# Swapping residues in a minibinder for dihydroneopterin aldolase

A loop tyrosine offers both an aromatic face and hydrogen bonding at this site on 7,8-dihydroneopterin aldolase from *Mariprofundus erugo*. The site also spans a β-strand and the start of a helix.

Target sequence: MIEGLEIATVIGIYDWERDIQQRIRLDIEMLWDISKAAASDDIRDALDYHAITTRLLEYVESASFGLIESLAEGCAGIILNEFSVPWLRLKLSKPLPDLGMKHAAIVIERGVLPG

Starting minibinder, 77 residues: GEVIEIYIADPAEARAVVRHTTRRLWRLLRQARSPRRRRWIRQQARLLFRAYAAWRRARRRNGGSDDDILRVRLVLR

Predicted complex (target, then binder):
């Protein structure tokens, strides 16, 4: 599971957003054919998480999407297709200065649960 | 199992995301191979539009407050 991955990117539909970088947060749950409960250390290797994180940093840092949905879809596609992950749940959040109800987030689930 | 959950307070951003999601739903509808899946996709589109319309009405009653969040969950499978 990747939690709290923060990346600077150009994101947003307003003209002023096109010229600045904003931090977005990714929280990603991924499941493999073999249950995490069945194996504690040999199914998932630290390199695979590092490779996924590195690839997402590269993709997101170079992106300039208007819609958070489009960025989230791009991130999910990379994981599913380039890393052959069978299933994921991905939350992409655009932090706001206030902690109130002004938060913007998209959650997507894609793929087929191993079973 | 494909799920999309939307949580957006900003009105321009909400409109843009709803429009984009609607286009995706139409594309899925054109690609659907069974009447059951077509009916399911249409139901998801109705959920999205009802949530959007209700959210817009709530914002008008509240004087355009940004405290209201467009919140909707769609299941595309």
């Amino acid at each position: 599971m990747i939690e709290g991955l923060e990346i600077a990117t150009v994101i947003g539909i307003y003209d002023w957003e096109r010229d600045i970088q904003q931090r977005i947060r990714l929280d990603i749950e991924m499941l493999w054919d073999i249950s995490k409960a069945a194996a504690s250390d040999d199914i998932r290797d630290a390199l695979d998480y590092h490779a996924i994180t590195t690839r997402l940093l590269e993709y997101v840092e170079s992106a300039s999407f208007g819609l958070i949905e489009s960025l989230a879809e791009g991130c999910a596609g990379i994981i599913l297709n380039e890393f052959s992950v069978p299933w994921l749940r991905l939350k992409l959040s655009k932090p706001l200065p206030d902690l109130g109800m002004k938060h913007a987030a998209i959650v997507i689930e894609r793929g087929v649960l191993p079973g | 199992g494909e799920v999309i959950e939307i949580y957006i307070a900003d009105p321009a951003e909400a409109r843009a995301v709803v429009r984009h999601t609607t286009r995706r739903l139409w594309r899925l509808l054109r690609q659907a191979r069974s009447p059951r899946r077509r009916r399911w996709i249409r139901q998801q589109a109705r959920l999205l539009f009802r949530a959007y319309a209700a959210w817009r009405r709530a914002r008008r009653r509240n004087g355009g407050s940004d405290d209201d969040i467009l919140r909707v969950r769609l299941v595309l499978r």

The binder's first strand paired with the target strand running through Ala105, Val107 and Glu109. Its first helix lay against target Ile13, Tyr14, Leu67, Glu69 and Glu73.

Every structure and every effect on binding described here came from calculation, not experiment. Each round's swaps were made in the binder and compared with the reference, the best design up to that point. Only a favored variant was carried forward.

## Round 1

Glycine 1 to aspartate, histidine 20 to arginine and aspartate 66 to alanine sent computed binding down. Gly1 had grazed the target near Glu109, helical His20 had packed against target Leu67 and Glu69, and loop residue Asp66 against target Lys102. The binder adopted a different pose, in which no replacement held a steady contact. Arginine might seem a natural partner for Glu69, but no such pairing appeared.

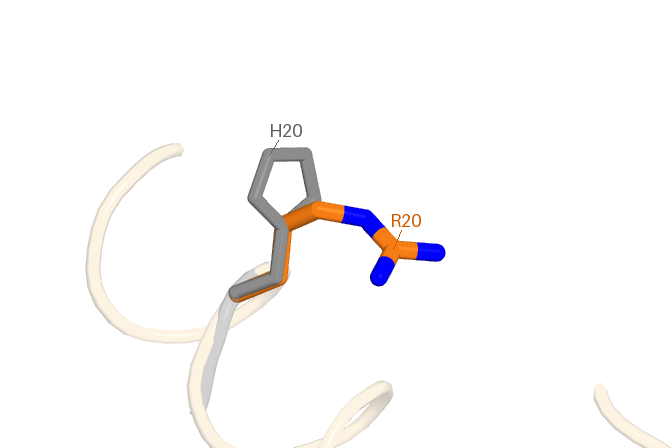
Histidine 20 to arginine, with the old binder laid onto the new pose; close-ups show old side chains in gray, new ones in orange and target residues in blue, though none is near enough here. In every panel, a dashed line is a polar contact in that particular model; the text follows the consensus of the predictions, so the two can differ.

## Round 2

Valine 3 to isoleucine, glutamate 5 to leucine and tyrosine 7 to arginine were strongly disfavored by the calculation. These strand residues had made backbone hydrogen bonds to target Glu109, Val107 and Ala105, respectively. The variant could not be placed with confidence. Leucine cannot reproduce Glu5's salt bridge to target Arg89, and arginine near that residue might have added repulsion.

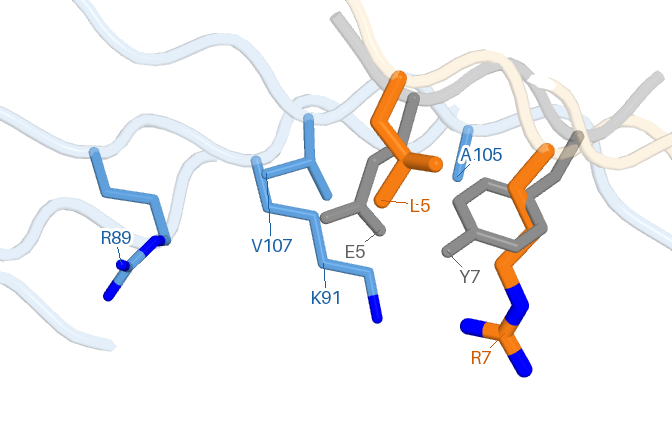
Tyrosine 7 to arginine and glutamate 5 to leucine, with target Arg89, Lys91, Ala105 and Val107.

## Round 3

Glutamate 2 to lysine, valine 17 to arginine and histidine 20 to serine were expected to reduce affinity greatly. No reliable pose emerged. Strand residue Glu2 had rested against target Arg110, which could repel a lysine. In the helix, arginine put a long, charged chain where Val17 had brushed target Leu67 and Ile106, while serine removed His20's packing ring.

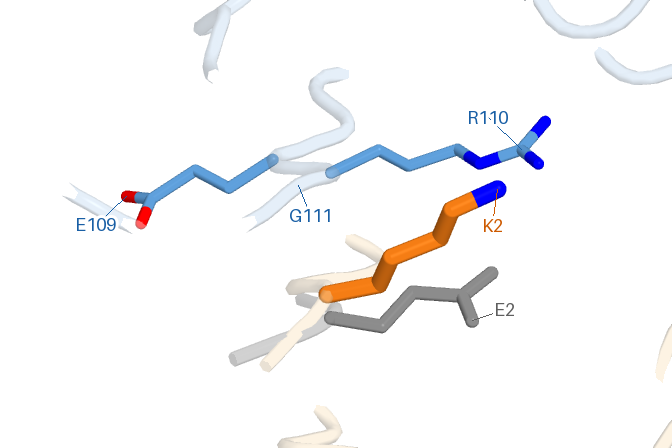
Glutamate 2 to lysine, overlaid on the earlier pose, with target Glu109, Arg110 and Gly111.

## Round 4

With glutamate 2 to methionine, valine 3 to isoleucine and alanine 16 to glycine, computed binding fell steeply. The binder's position became uncertain. Methionine removed the negative charge beside target Arg110, and isoleucine added bulk by target Glu109. Glycine deleted the methyl group that had packed on target Ile13 and may also have loosened the first helix.

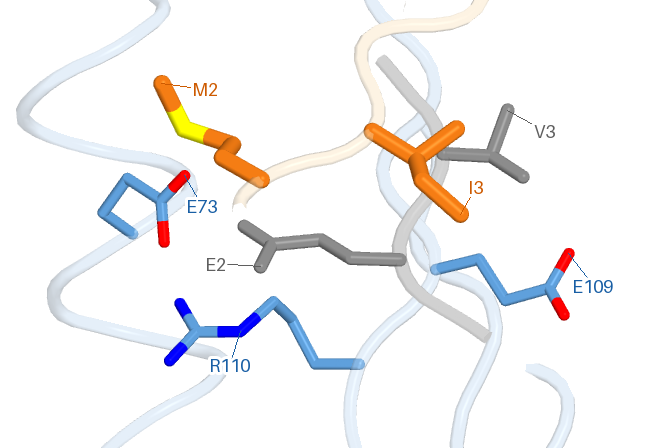
Valine 3 to isoleucine and glutamate 2 to methionine, with target Glu73, Glu109 and Arg110.

## Round 5

The calculation heavily disfavored glutamate 13 to aspartate, alanine 16 to valine and histidine 20 to glycine. Glu13 had lightly touched target Ile68 and Lys94, while Ala16 and His20 had packed on target Ile13 and Leu67, respectively. All three replacements form helices less readily than the originals, so a weakened first helix could explain why no dependable complex was predicted.

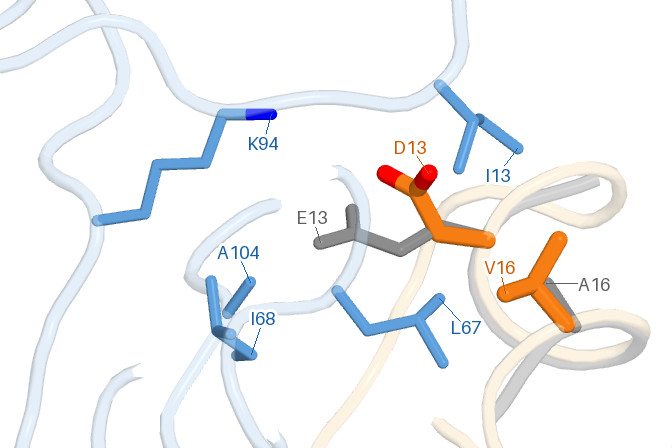
Glutamate 13 to aspartate and alanine 16 to valine, overlaid on the earlier pose, with target Ile13, Leu67, Ile68, Lys94 and Ala104.

## Round 6

Glutamate 2 to methionine and glutamate 5 to aspartate brought a large drop in computed binding. The pose was unresolved. Aspartate keeps Glu5's charge but is shorter and less suited to a strand, so it may have struggled to reach target Arg89. The loss of Glu2's charge beside target Arg110 could equally have been responsible.

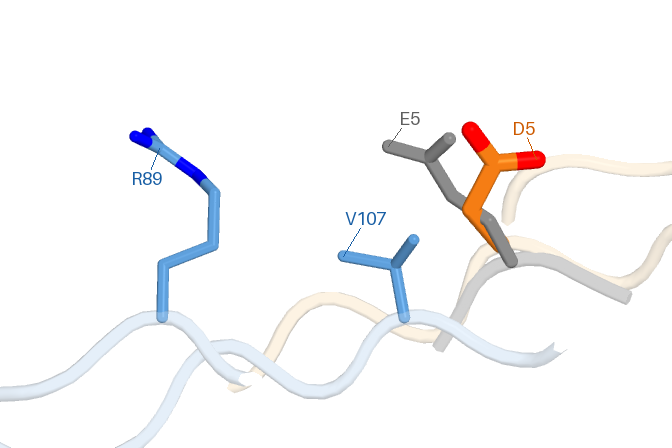
Glutamate 5 to aspartate, with target Arg89 and Val107.

## Round 7

Tyrosine 7 to histidine, alanine 12 to glutamate and glutamate 13 to isoleucine were expected to reduce affinity sharply. The prediction gave no trustworthy arrangement. Histidine offered a smaller ring to target Ala105. In the helix, glutamate put a charge where Ala12 had packed on target Tyr14, and isoleucine removed one near target Lys94. Any of these could have contributed.

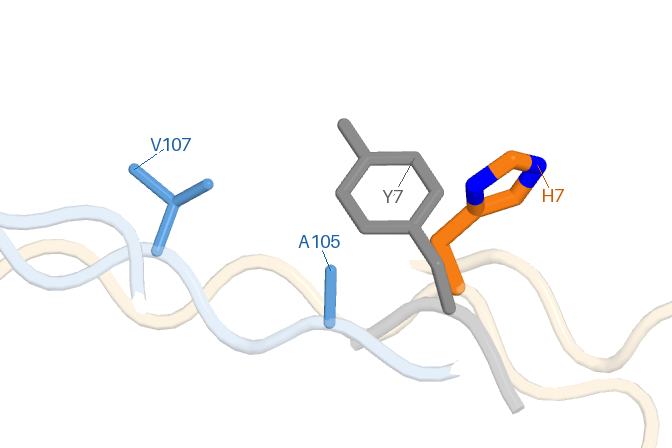
Tyrosine 7 to histidine, overlaid on the earlier pose, with target Ala105 and Val107.

## Round 8

Glycine 1 to serine and tryptophan 55 to tyrosine raised computed binding, and this variant became the reference. Ser1, like the glycine before it, only skimmed target Glu109, Arg110 and Gly111. Position 55, in the second helix, made no lasting target contact with either ring. The contacts did not explain the gain, and neither swap could be credited alone.

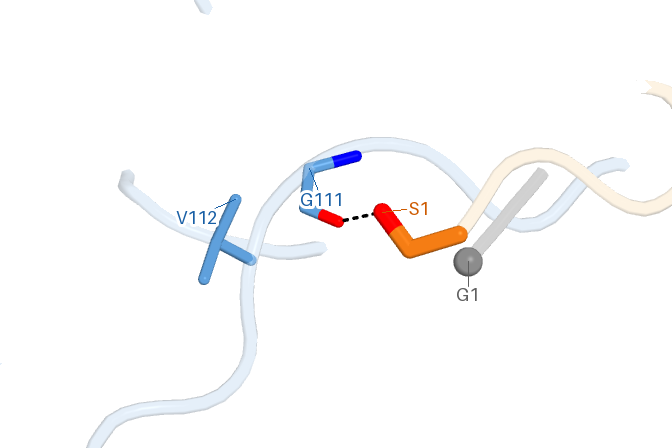
Glycine 1 to serine, with target Gly111 and Val112.

## Round 9

Glutamine 43 to alanine, aspartate 68 to valine and arginine 71 to threonine were disfavored by the calculation. These positions, in the second helix, a loop and the second strand, had no steady target contact before or after. Salt bridges even formed elsewhere, from Glu2 to target Arg110 and from Asp66 to target Lys102. The contacts left the decline unexplained, and extra salt bridges evidently did not guarantee improvement.

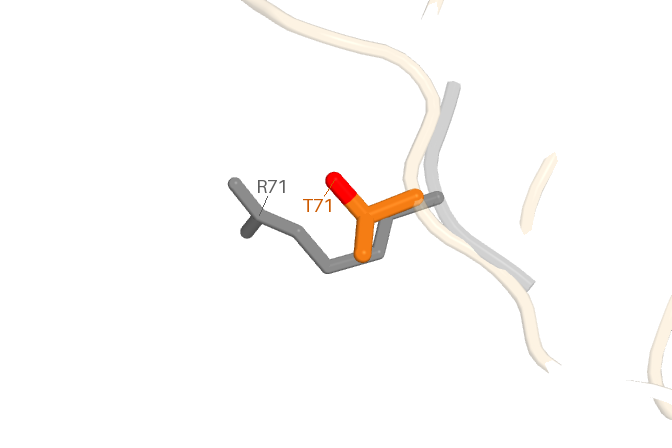
Arginine 71 to threonine, with no target residue near enough to draw.

## Round 10

Computed binding went far down with valine 3 to isoleucine, isoleucine 8 to arginine and aspartate 10 to glutamine. No convincing pose remained. Isoleucine enlarged the side chain beside target Glu109, and arginine charged a hydrophobic strand position near target His103 and Ala104. Glutamine, longer and neutral, may not have preserved the hydrogen bond from loop residue Asp10 to target Tyr14.

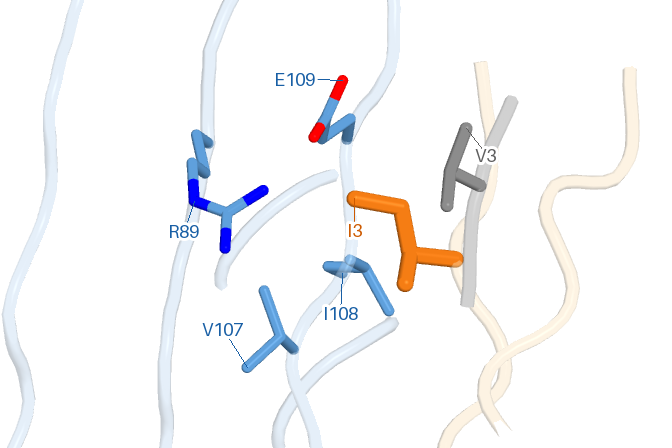
Valine 3 to isoleucine, overlaid on the earlier pose, with target Arg89, Val107, Ile108 and Glu109.

## Round 11

Alanine 12 to valine, threonine 21 to isoleucine and arginine 77 to proline were expected to enhance affinity, and all three entered the reference. Ala12 had packed on target Tyr14, whereas Val12 reached both Tyr14 and Ile13, plausibly covering that hydrophobic patch better. Further along the helix, Ile21 packed against target Glu69 in place of Thr21's hydrogen bond, and His20 gained a hydrogen bond to that glutamate.

Glu2 also gained packing on target Ile108 and a salt bridge to target Arg110. The terminal position 77 stayed out of steady contact. No swap's individual share could be separated.

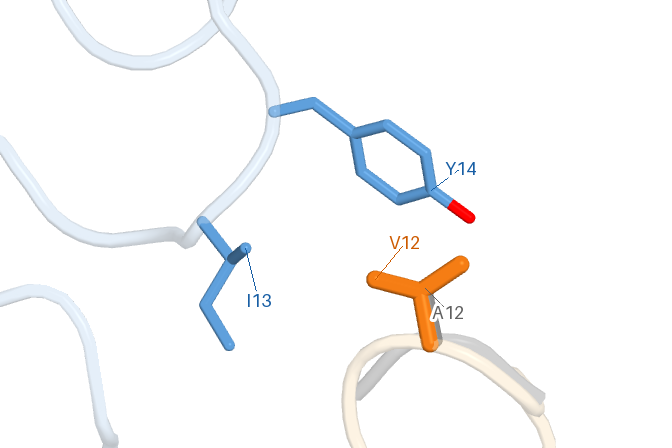
Alanine 12 to valine, with target Ile13 and Tyr14.

## Round 12

Alanine 9 to aspartate, alanine 16 to methionine and glycine 64 to alanine lowered computed binding. Loop residue Ala9 had made a backbone-to-backbone hydrogen bond with target His103. Asp9 still bonded to that backbone and packed on target Lys102 and His103. Met16 only grazed target Ile13 and Leu67, as Ala16 did in this reference, and loop position 64 made no steady contact.

The cost may have lain elsewhere. Ile4 replaced Ile6 against target Ile106, while Glu2's salt bridge and Ile21's packing disappeared.

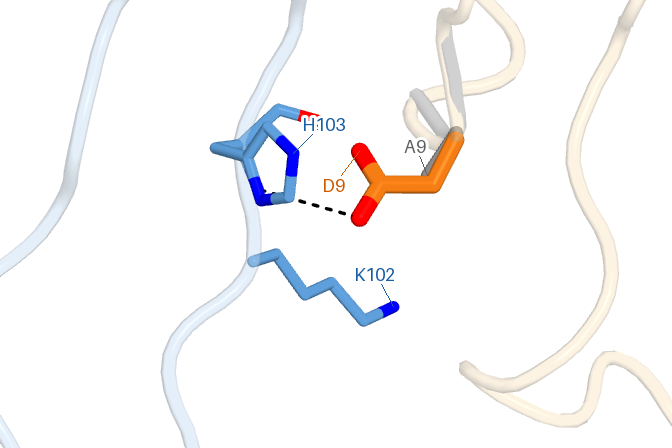
Alanine 9 to aspartate, with target Lys102 and His103.

## Round 13

Glutamate 2 to isoleucine and glutamate 5 to lysine were strongly disfavored by the calculation. The binder could not be positioned reliably. The glutamates had formed salt bridges to target Arg110 and Arg89, respectively, which neither replacement could make. Lysine might have relieved the like-charge pairing of Glu5 with target Glu109, but probably faced repulsion from Arg89 instead.

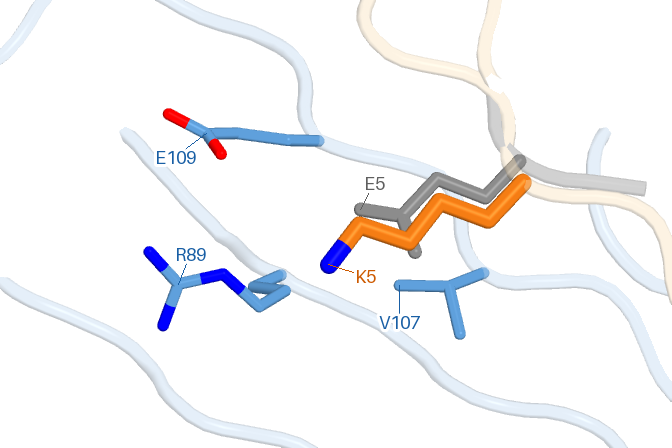
Glutamate 5 to lysine, with target Arg89, Val107 and Glu109.

## Round 14

Isoleucine 4 to methionine and aspartate 66 to tyrosine were expected to reduce affinity. Strand residue Met4 packed on target Glu69 and Ile106, which Ile4 had only brushed, but Tyr66 lost Asp66's close contact with target Lys102. Val3 gained a backbone hydrogen bond to target Arg110, while Arg24 came near that same positive charge. Glu5 lost its salt bridge, and Glu2 its packing on target Ile108. These costs apparently outweighed the new contacts.

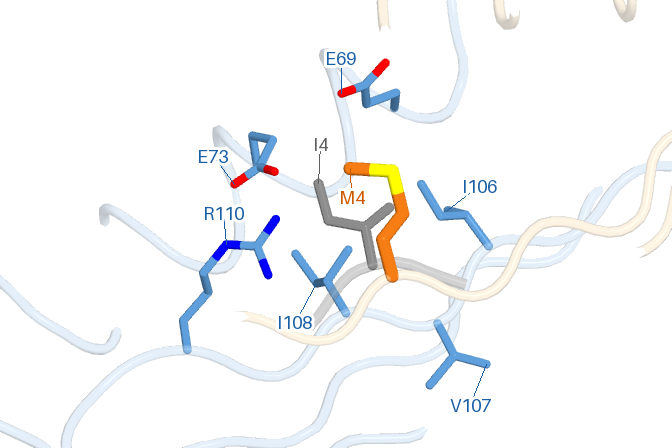
Isoleucine 4 to methionine, with target Glu69, Glu73, Ile106, Val107, Ile108 and Arg110.

## Round 15

After glutamate 13 to lysine and arginine 59 to glutamate, computed binding plunged. The model settled on no credible pose. Glu13 had only a light contact with target Lys94, but a lysine there could have been repelled. Arg59, in the second helix, had no steady target contact, so any effect of its charge reversal was probably indirect.

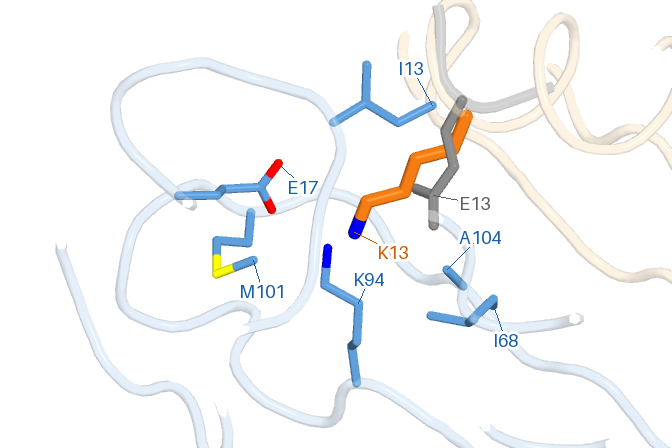
Glutamate 13 to lysine, overlaid on the earlier pose, with target Ile13, Glu17, Ile68, Lys94, Met101 and Ala104.

## Round 16

The calculation disfavored valine 3 to glutamate and aspartate 10 to leucine by a wide margin. The placement was again uncertain. Glutamate put a like charge where Val3 had packed on target Glu109. Leucine's side chain could neither hydrogen bond to target Tyr14, as Asp10 had, nor complement the nearby target Lys102.

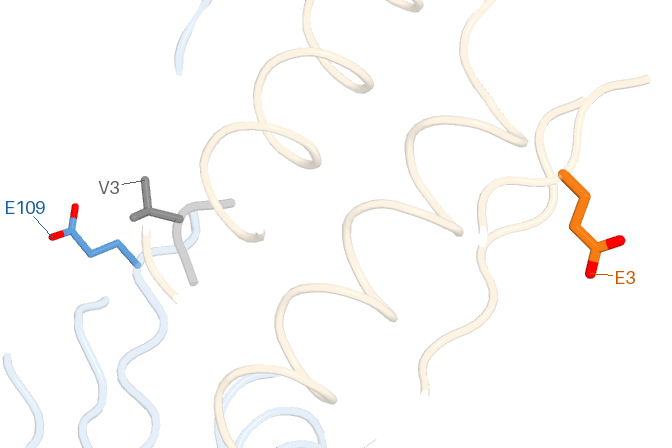
Valine 3 to glutamate, overlaid on the earlier pose, with target Glu109.

## Round 17

Serine 1 to glycine, isoleucine 6 to leucine and tyrosine 7 to histidine were expected to reduce affinity substantially. Gly1 grazed only target Glu109, and Leu6 retained packing on target Ile106, joined by Ile4. His7 kept the backbone hydrogen bond to target Ala105 but lost tyrosine's packing there, and Glu2 left target Ile108. Strand pairing survived, suggesting that side-chain fit mattered too, though these modest changes did not fully explain so large a drop.

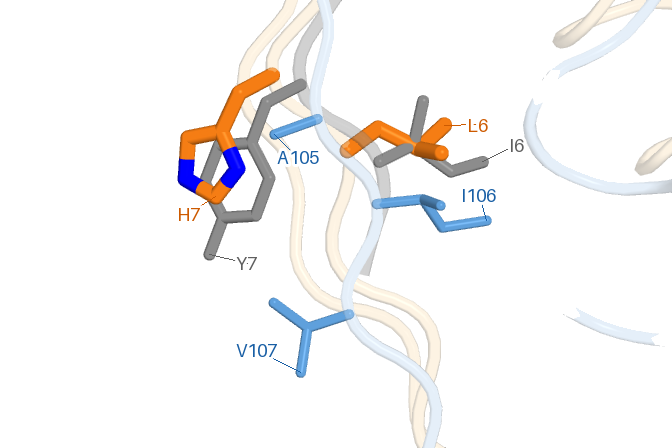
Tyrosine 7 to histidine and isoleucine 6 to leucine, with target Ala105, Ile106 and Val107.

## The final design

The round 11 reference was best overall, carrying Ser1, Val12, Ile21, Tyr55 and Pro77. Its interface was confidently predicted, and its computed binding was far above that of the start.

Final sequence: SEVIEIYIADPVEARAVVRHITRRLWRLLRQARSPRRRRWIRQQARLLFRAYAAYRRARRRNGGSDDDILRVRLVLP

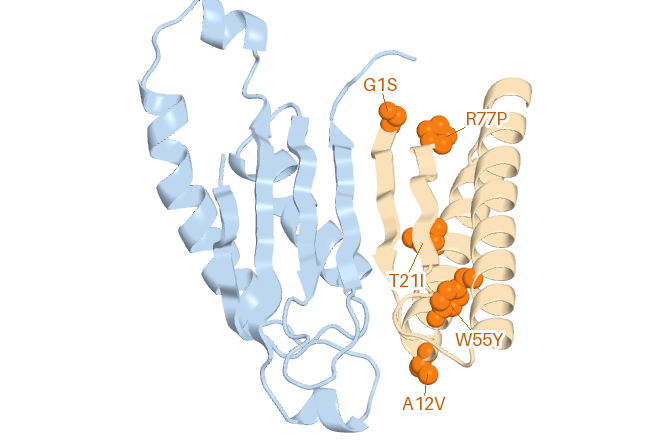
The final complex, with the target in pale blue, the binder in pale orange and side chains that differ from the start as orange spheres.

## What this target wants from a binder

Because swaps came in groups, preferences at single positions remain inferences. The predictions favored a strand paired with target Glu109, Val107 and Ala105 through binder Val3, Glu5 and Tyr7, with hydrophobic Ile6 against target Ile106. They also favored glutamates at binder positions 2 and 5, facing target Arg110 and Arg89.

At target Tyr14, the favored arrangement was a hydrogen-bonding Asp10 and a compact hydrophobic Val12 that also reached target Ile13. Around target Glu69, it combined His20's ring and hydrogen bond, Ile21's packing and a positive Arg24 that also bridged to target Glu73. In the binder's loops, Ala9 bonded to the backbone of target His103, and Asp66 lay against target Lys102.

The predictions argued against removing or reversing the strand's negative charges, placing an acid at position 3, or replacing Tyr7, Asp10, Glu13 or His20. Even conservative swaps, such as isoleucine at position 3 or aspartate at position 5, appeared only in disfavored variants. Added contacts were favored when the strand pairing and its salt bridges held alongside them, and even then did not guarantee a gain.